# A nanobody against the helical face of FliJ

A phenylalanine juts from a helix of the flagellar protein FliJ from Alphaproteobacteria, its greasy ring sitting beside a run of acidic side chains. This surface is the target, and the binder is a 117-residue nanobody that meets it with three loops (CDR1, CDR2 and CDR3) and part of its framework.

Target sequence: MTKPRDIFQRLALREKMTVMARAETIRTLDDEHKKISNIGDKLTEMADNTRPHPGLTSMMSLRAAQHYGGKISEQLKVIEQRMSFLEDEINEERFTLGTALNRQNRAEEKSRQYQLTKREEKQEKAETDIPRAHHPKG

Starting nanobody: DVQLVESGGGVVQPGGSLRLSCVASGYTFGINRMGWYRQAPGKEREKVAHINIWGETAYADSAKGRFTISRDESKNTVYLQMNSLRPEDTAAYYCRAANRVGFRIYWGQGTLVTVSS

Every structure and binding outcome here is predicted, not measured. Numbering runs sequentially along each chain and follows no antibody scheme. Each mutant is compared with the parent sequence, meaning the best design up to that point.

## The aromatic patch and its acidic neighbours

I105D, in CDR3, is expected to hurt binding badly. The binder's Ile105 rests against the target's projecting ring, Phe85, and against target Asp88. With aspartate there, the nanobody cannot be placed reliably. The swap probably removes a hydrophobic contact while setting two negative charges side by side.

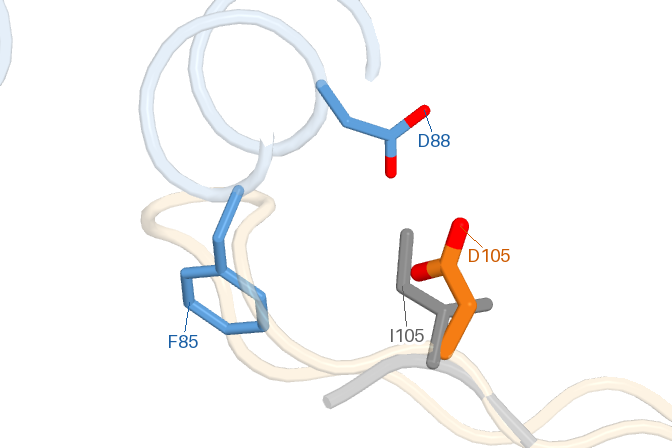
I105D laid onto the parent's pose, with the old side chain in gray, the new one in orange and target Phe85 and Asp88 in blue. Each close-up shows one of several predicted models, with close polar atoms joined by dashes; a bond that most other predictions lack is treated as absent in the text.

The CDR1 swap R33Y is expected to help, and it enters the parent sequence. The binder's Arg33 forms salt bridges with target Glu89 and Glu93 and leans on Glu92. Tyrosine lies against target Glu92 and Glu93 and hydrogen-bonds to Glu93 and Thr96. A broad ring with a polar tip seems to suit this spot better than a positive charge, even though binder Arg96 also loses its bridge to target Asp88.

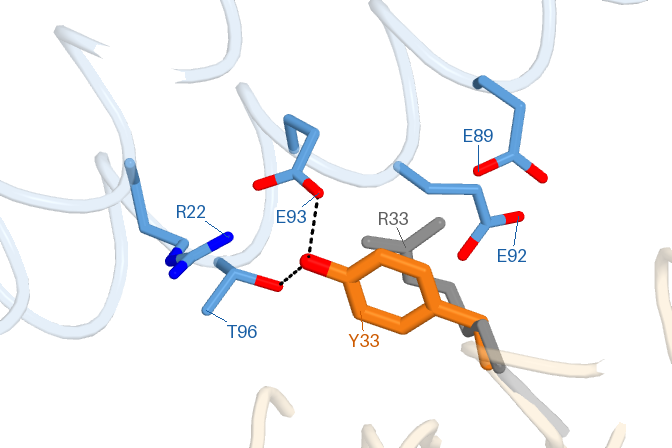
R33Y among target Glu89, Glu92, Glu93 and Thr96.

Back in CDR3, R100S is expected to hurt a great deal. In the new parent, binder Arg100 lies along target Phe85 and Glu89 and pairs with Glu89 and Glu93, the acids that binder Arg33 previously held. The serine mutant yields no trustworthy model of the complex, plausibly because serine has neither the reach nor the charge for this job.

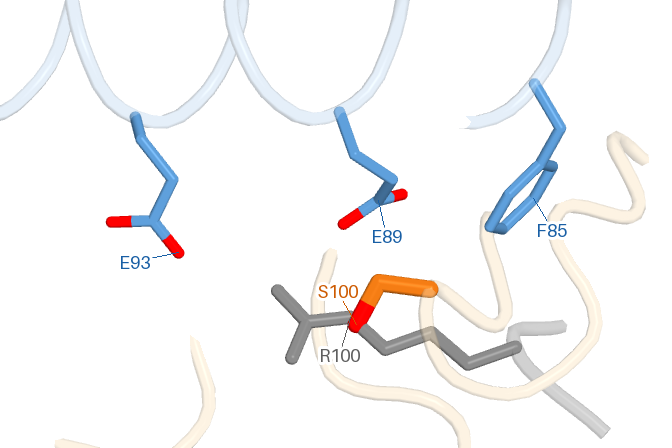
R100S overlaid on the parent's pose, near target Phe85, Glu89 and Glu93.

Together, W54Y+R104K are expected to help, and both are kept. In CDR2, Trp54 only grazes target Arg22, whereas tyrosine settles against it. In CDR3, position 104 hardly reaches target Gln81 and Phe85 with either side chain.

Elsewhere, salt bridges form from binder Arg96 to target Asp88 and from binder Arg100 to target Glu32, while binder Tyr37, Lys47 and His50 lose their polar links to target Glu92. The closer fit of Tyr54 may contribute, but neither swap is tested alone.

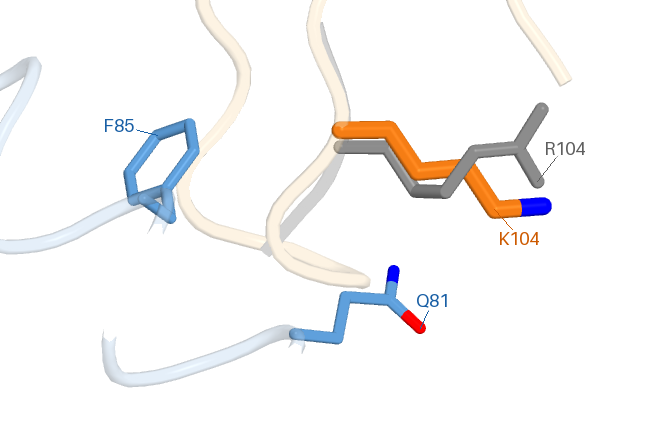
R104K beside target Gln81 and Phe85.

F103W is expected to hurt severely. In CDR3, the binder's Phe103 nestles against target Arg82 and Phe85, with a backbone hydrogen bond to Gln81. Tryptophan leaves the complex without a dependable arrangement. Its larger ring may not fit within the loop as it stands.

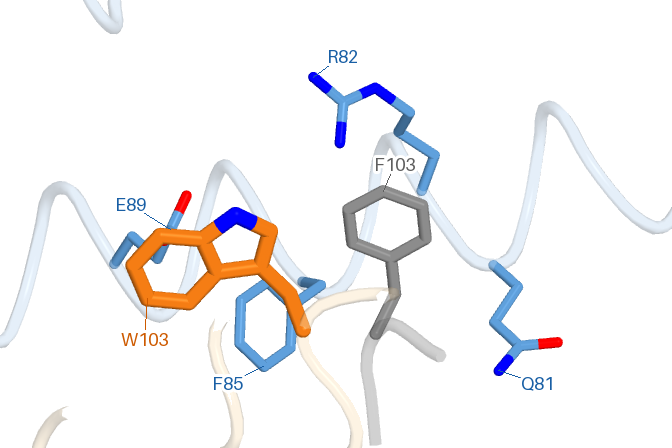
F103W superimposed on the parent's pose, with target Gln81, Arg82, Phe85 and Glu89.

The mutant R100K+V101A+G102D+F103W is expected to help, and it becomes the parent sequence. Here binder Trp103 keeps the contacts of phenylalanine and also reaches target Leu86. Binder Lys100 retains target Glu32 and Phe85 but lets go of Glu89. Binder position 101 makes no lasting contact before or after, and Asp102 gives up glycine's backbone bond to target Gln81. Binder Asn32 gains a hydrogen bond to target Glu89, and binder Lys47 and His50 recover their links to target Glu92.

The same tryptophan thus fares very differently in new company. Its neighbours may reshape the loop to make room, though no single swap can take the credit.

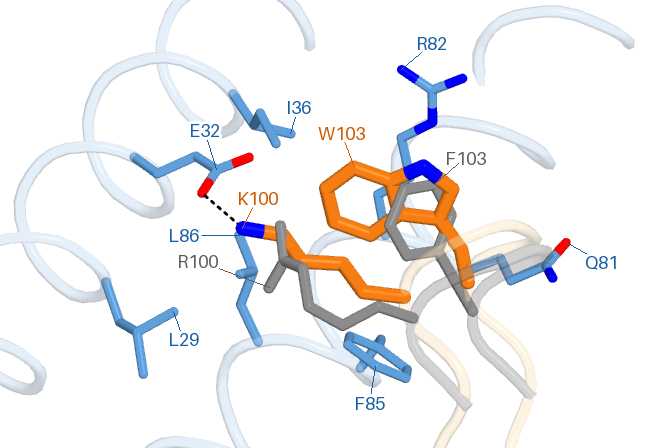
F103W and R100K with target Glu32, Gln81, Arg82, Phe85 and Leu86.

## Around the acidic stripe and the arginines beyond it

N32H+E56Y is expected to hurt greatly. In CDR1, histidine loses the hydrogen bond that Asn32 makes to target Glu89. In CDR2, Glu56 touches and hydrogen-bonds to target Thr18 and forms a salt bridge with Arg22, while tyrosine merely rests on Thr18. Binder Tyr54 also slips off target Arg22, and binder Thr57 loses a hydrogen bond to target Arg103. The missing charge pair is a reasonable suspect, but this mutant cannot separate the two swaps.

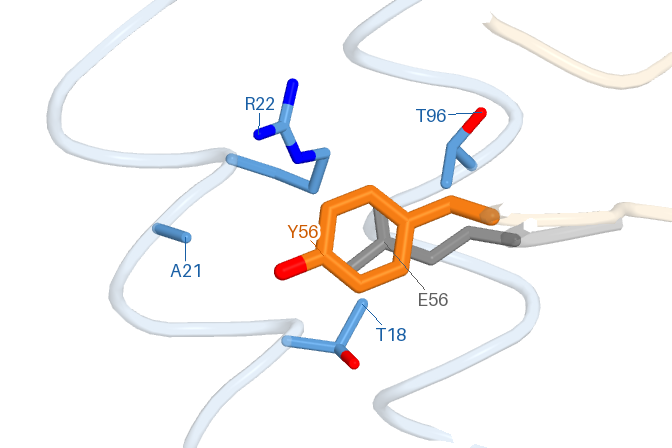
E56Y near target Thr18, Ala21, Arg22 and Thr96.

In CDR3, A98P+N99Q is expected to hurt. Proline sits against target Phe85 as alanine does, and binder position 99 only brushes that ring either way. These contacts explain little, although binder Asn32 loses its bond to target Glu89. Proline restricts the backbone and could alter the loop's shape.

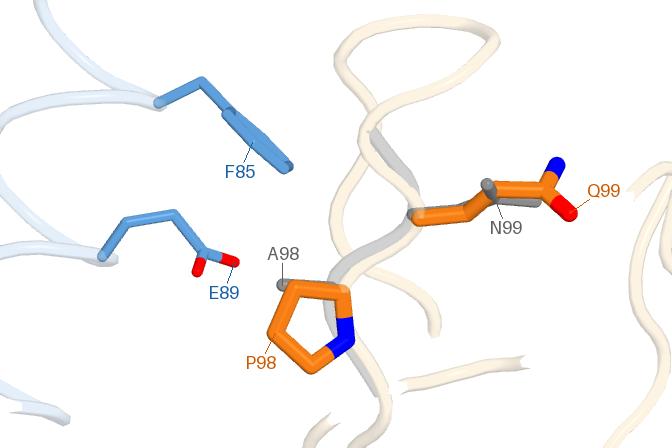
A98P+N99Q beside target Phe85 and Glu89.

The reversal Y33R is expected to hurt. Arginine regains its bridges to target Glu89 and Glu93 but gives up tyrosine's hold on Thr96. Other links go too: binder Asn32 with target Glu89, binder Tyr54 with target Arg22, and binder Arg96 with target Glu92. Tyrosine is now favored in two backgrounds, a reminder that an acidic surface does not call for a basic partner everywhere.

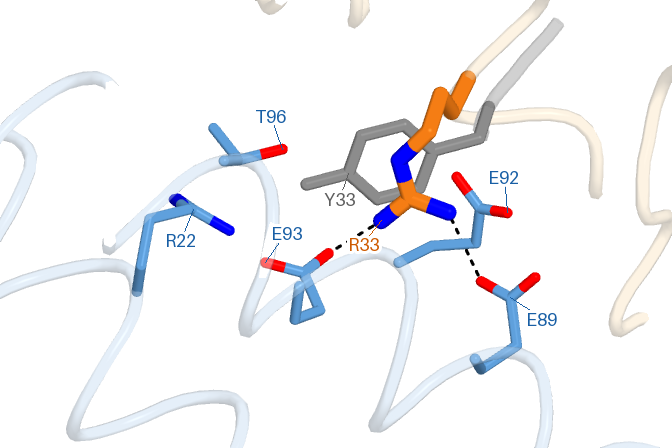
Y33R facing target Glu89, Glu92, Glu93 and Thr96.

Y59D, in CDR2, is expected to make little difference, so the parent sequence stays. Binder Tyr59 skims target Phe95, Thr99 and Arg103, and aspartate forms a salt bridge with that arginine. Binder Lys100 also picks up target Glu89, but binder Asn32 and Tyr54 lose their contacts with target Glu89 and Arg22, respectively. The gains and losses may cancel.

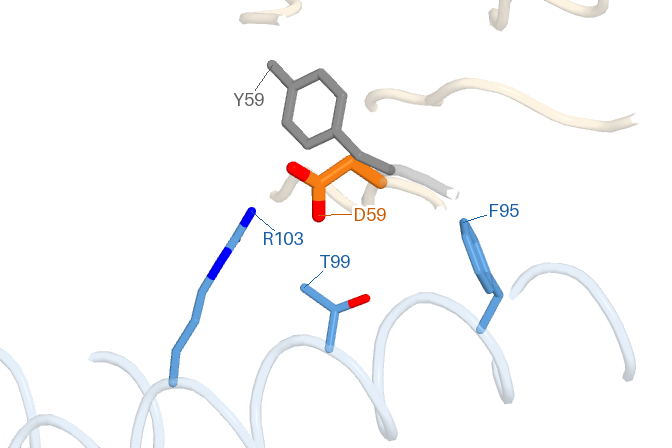
Y59D with target Phe95, Thr99 and Arg103.

At the base of CDR3, R96K is expected to hurt. Lysine bridges target Asp88 and Glu92 just as arginine does, so charge alone does not explain the result. Binder Tyr33, however, trades its hydrogen bonds to target Glu93 and Thr96 for one to Asp88 and no longer lies against Glu93. Arginine's flat, branched tip may help organize this network, and a new bridge from binder Lys100 to target Glu89 apparently does not compensate.

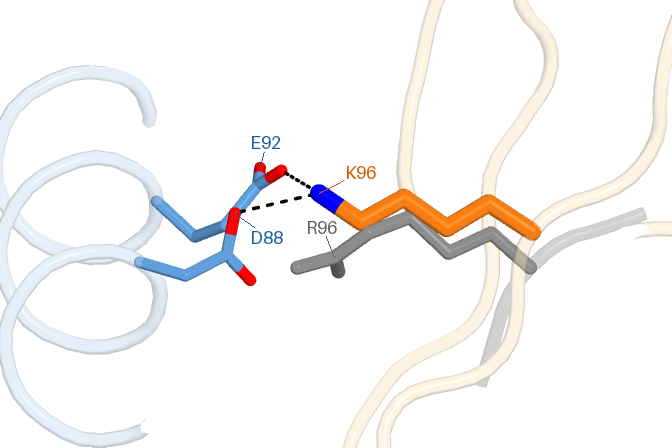
R96K opposite target Asp88 and Glu92.

E56M is expected to hurt sharply. Methionine is about as long as glutamate but uncharged, and it replaces the bonds to target Thr18 and Arg22 with glancing contacts. Binder Tyr54 leaves target Arg22 and binder Tyr33 loosens on target Glu93 and Thr96, although binder Lys100 gains a bridge to target Glu89. This single swap suggests that the acid at binder position 56 anchors CDR2.

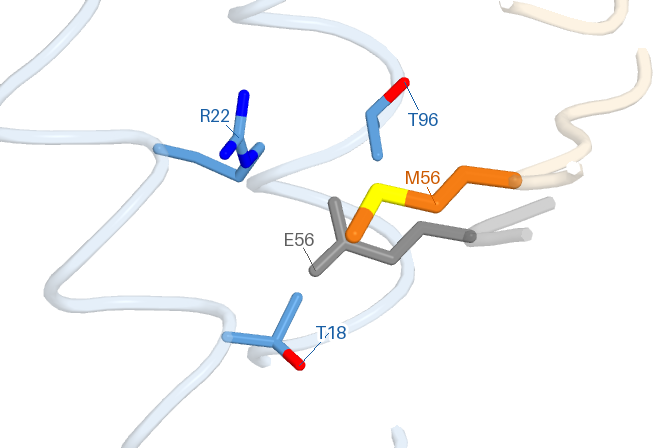
E56M near target Thr18, Arg22 and Thr96.

## Across the three loops

The combination Y33L+E56D+N99S+W103Y is expected to hurt. Binder Leu33 keeps only the contact with target Glu92, having no hydroxyl for hydrogen bonding. Binder Asp56 still pairs with target Arg22, and binder Ser99 stays at the fringe of target Phe85. Binder Tyr103 holds target Gln81, Arg82 and Phe85 but misses Leu86. Meanwhile, binder Lys100 switches from target Glu32 to Glu89, and binder Ile105 parts from target Asp88. Thinner packing at binder positions 33 and 103 is a plausible cause, though it is not isolated.

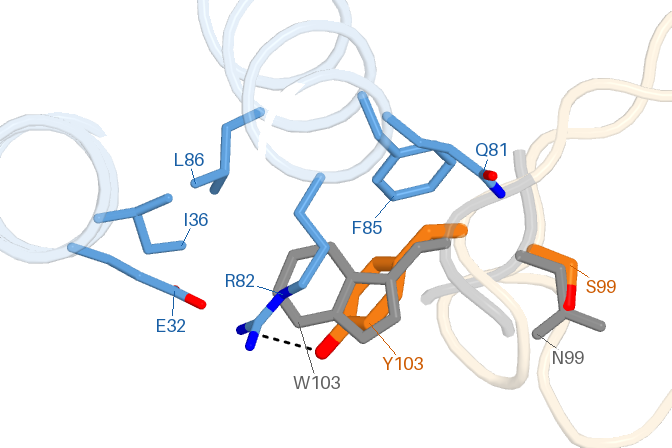
W103Y and N99S with target Gln81, Arg82, Phe85 and Leu86.

With Y59V, predicted binding is essentially unchanged, and the swap is not kept. Valine, like tyrosine, makes only faint contact with target Phe95 and Thr99, and it does not reach Arg103. Aromatic, acidic and branched side chains all fare alike here, as one might expect at the rim of an interface.

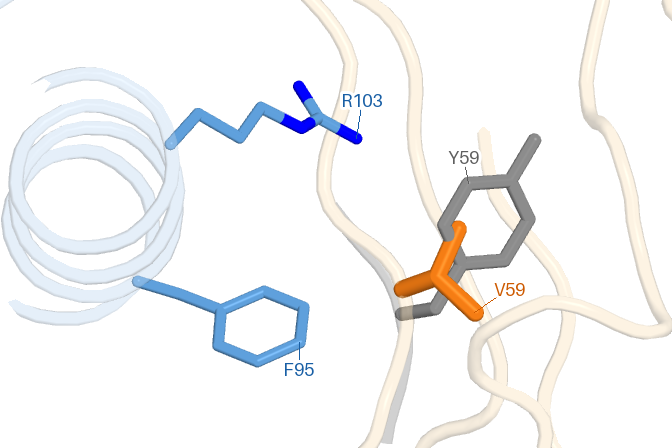
Y59V beside target Phe95 and Arg103.

On its own, E56D is expected to be neutral, and the parent keeps glutamate. The shorter acid gives up target Thr18 and touches Thr96, but preserves the salt bridge to Arg22. Set beside the methionine and tyrosine mutants, this suggests that charge matters more than length. It also points to the other swaps as the likelier problem in Y33L+E56D+N99S+W103Y.

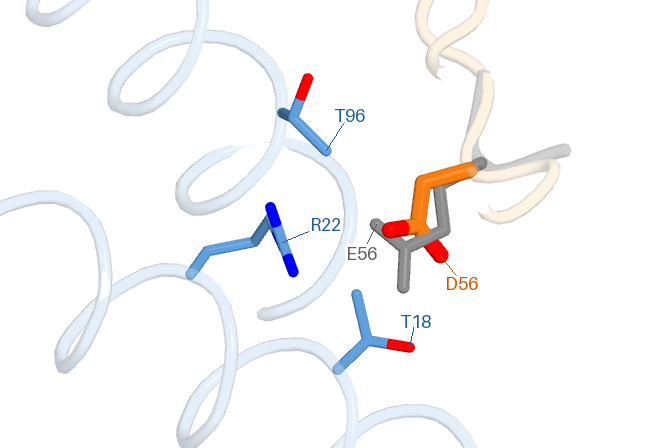
E56D among target Thr18, Arg22 and Thr96.

Y33R+N99S+K100R+W103Y is expected to hurt. Binder Arg33 bridges target Glu89 and Glu92 but loses Thr96, while binder Arg100 moves its charge from target Glu32 to Glu89 and Glu93 and touches Leu29 as well as Phe85. Binder Tyr103 bonds to target Glu32 but forfeits Leu86, and binder Ser99 remains peripheral. Binder Asn32, His50 and Arg96 lose contacts with target Glu89, Phe95 and Glu92, respectively. Y33R is unfavorable alone and may account for part of the result.

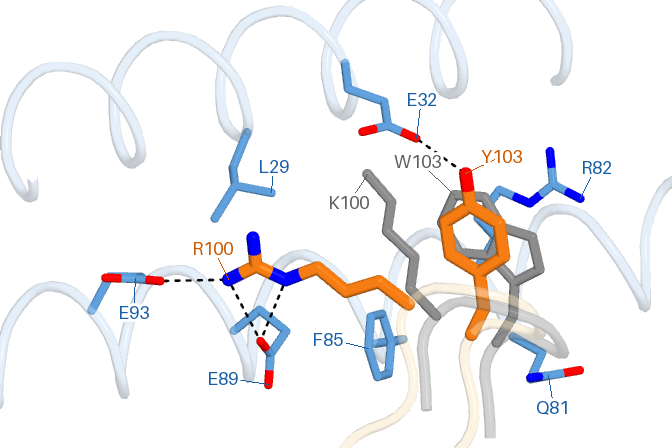
W103Y and K100R with target Leu29, Glu32, Arg82, Phe85, Glu89 and Glu93.

## The whole interface

The best design carries R33Y+W54Y+R100K+V101A+G102D+F103W+R104K. It is predicted to bind far better than the starting nanobody, and its interface is modelled with confidence.

Final nanobody: DVQLVESGGGVVQPGGSLRLSCVASGYTFGINYMGWYRQAPGKEREKVAHINIYGETAYADSAKGRFTISRDESKNTVYLQMNSLRPEDTAAYYCRAANKADWKIYWGQGTLVTVSS

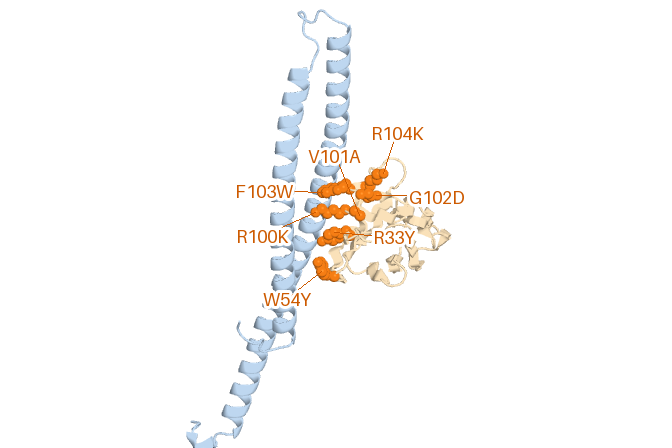
The final complex, with the target in pale blue, the binder in pale orange and side chains that differ from the start as orange spheres.

The predictions favor a CDR3 that surrounds target Phe85 with nonpolar surface, supplied by binder Ala98, Trp103, Ile105 and the stem of Lys100. Tryptophan is favored only alongside the neighbouring loop swaps. Facing the target's acids, the preferred binder has a long basic side chain at 100, arginine at 96 and a hydrogen-bonding tyrosine at 33. Target Arg22 appears to need an acid at binder position 56, with Tyr54 lying alongside. Binder Lys47, His50, Thr57 and Ala58 cover the target helix from Glu92 to Arg103 but are untested, while binder position 59 tolerates variety.

The predictions argue against aspartate at binder position 105, serine at 100, an uncharged residue at 56 and the pair A98P+N99Q. They also caution against choosing side chains by charge alone: arginine at 33 and lysine at 96 both make salt bridges, yet both are expected to weaken binding.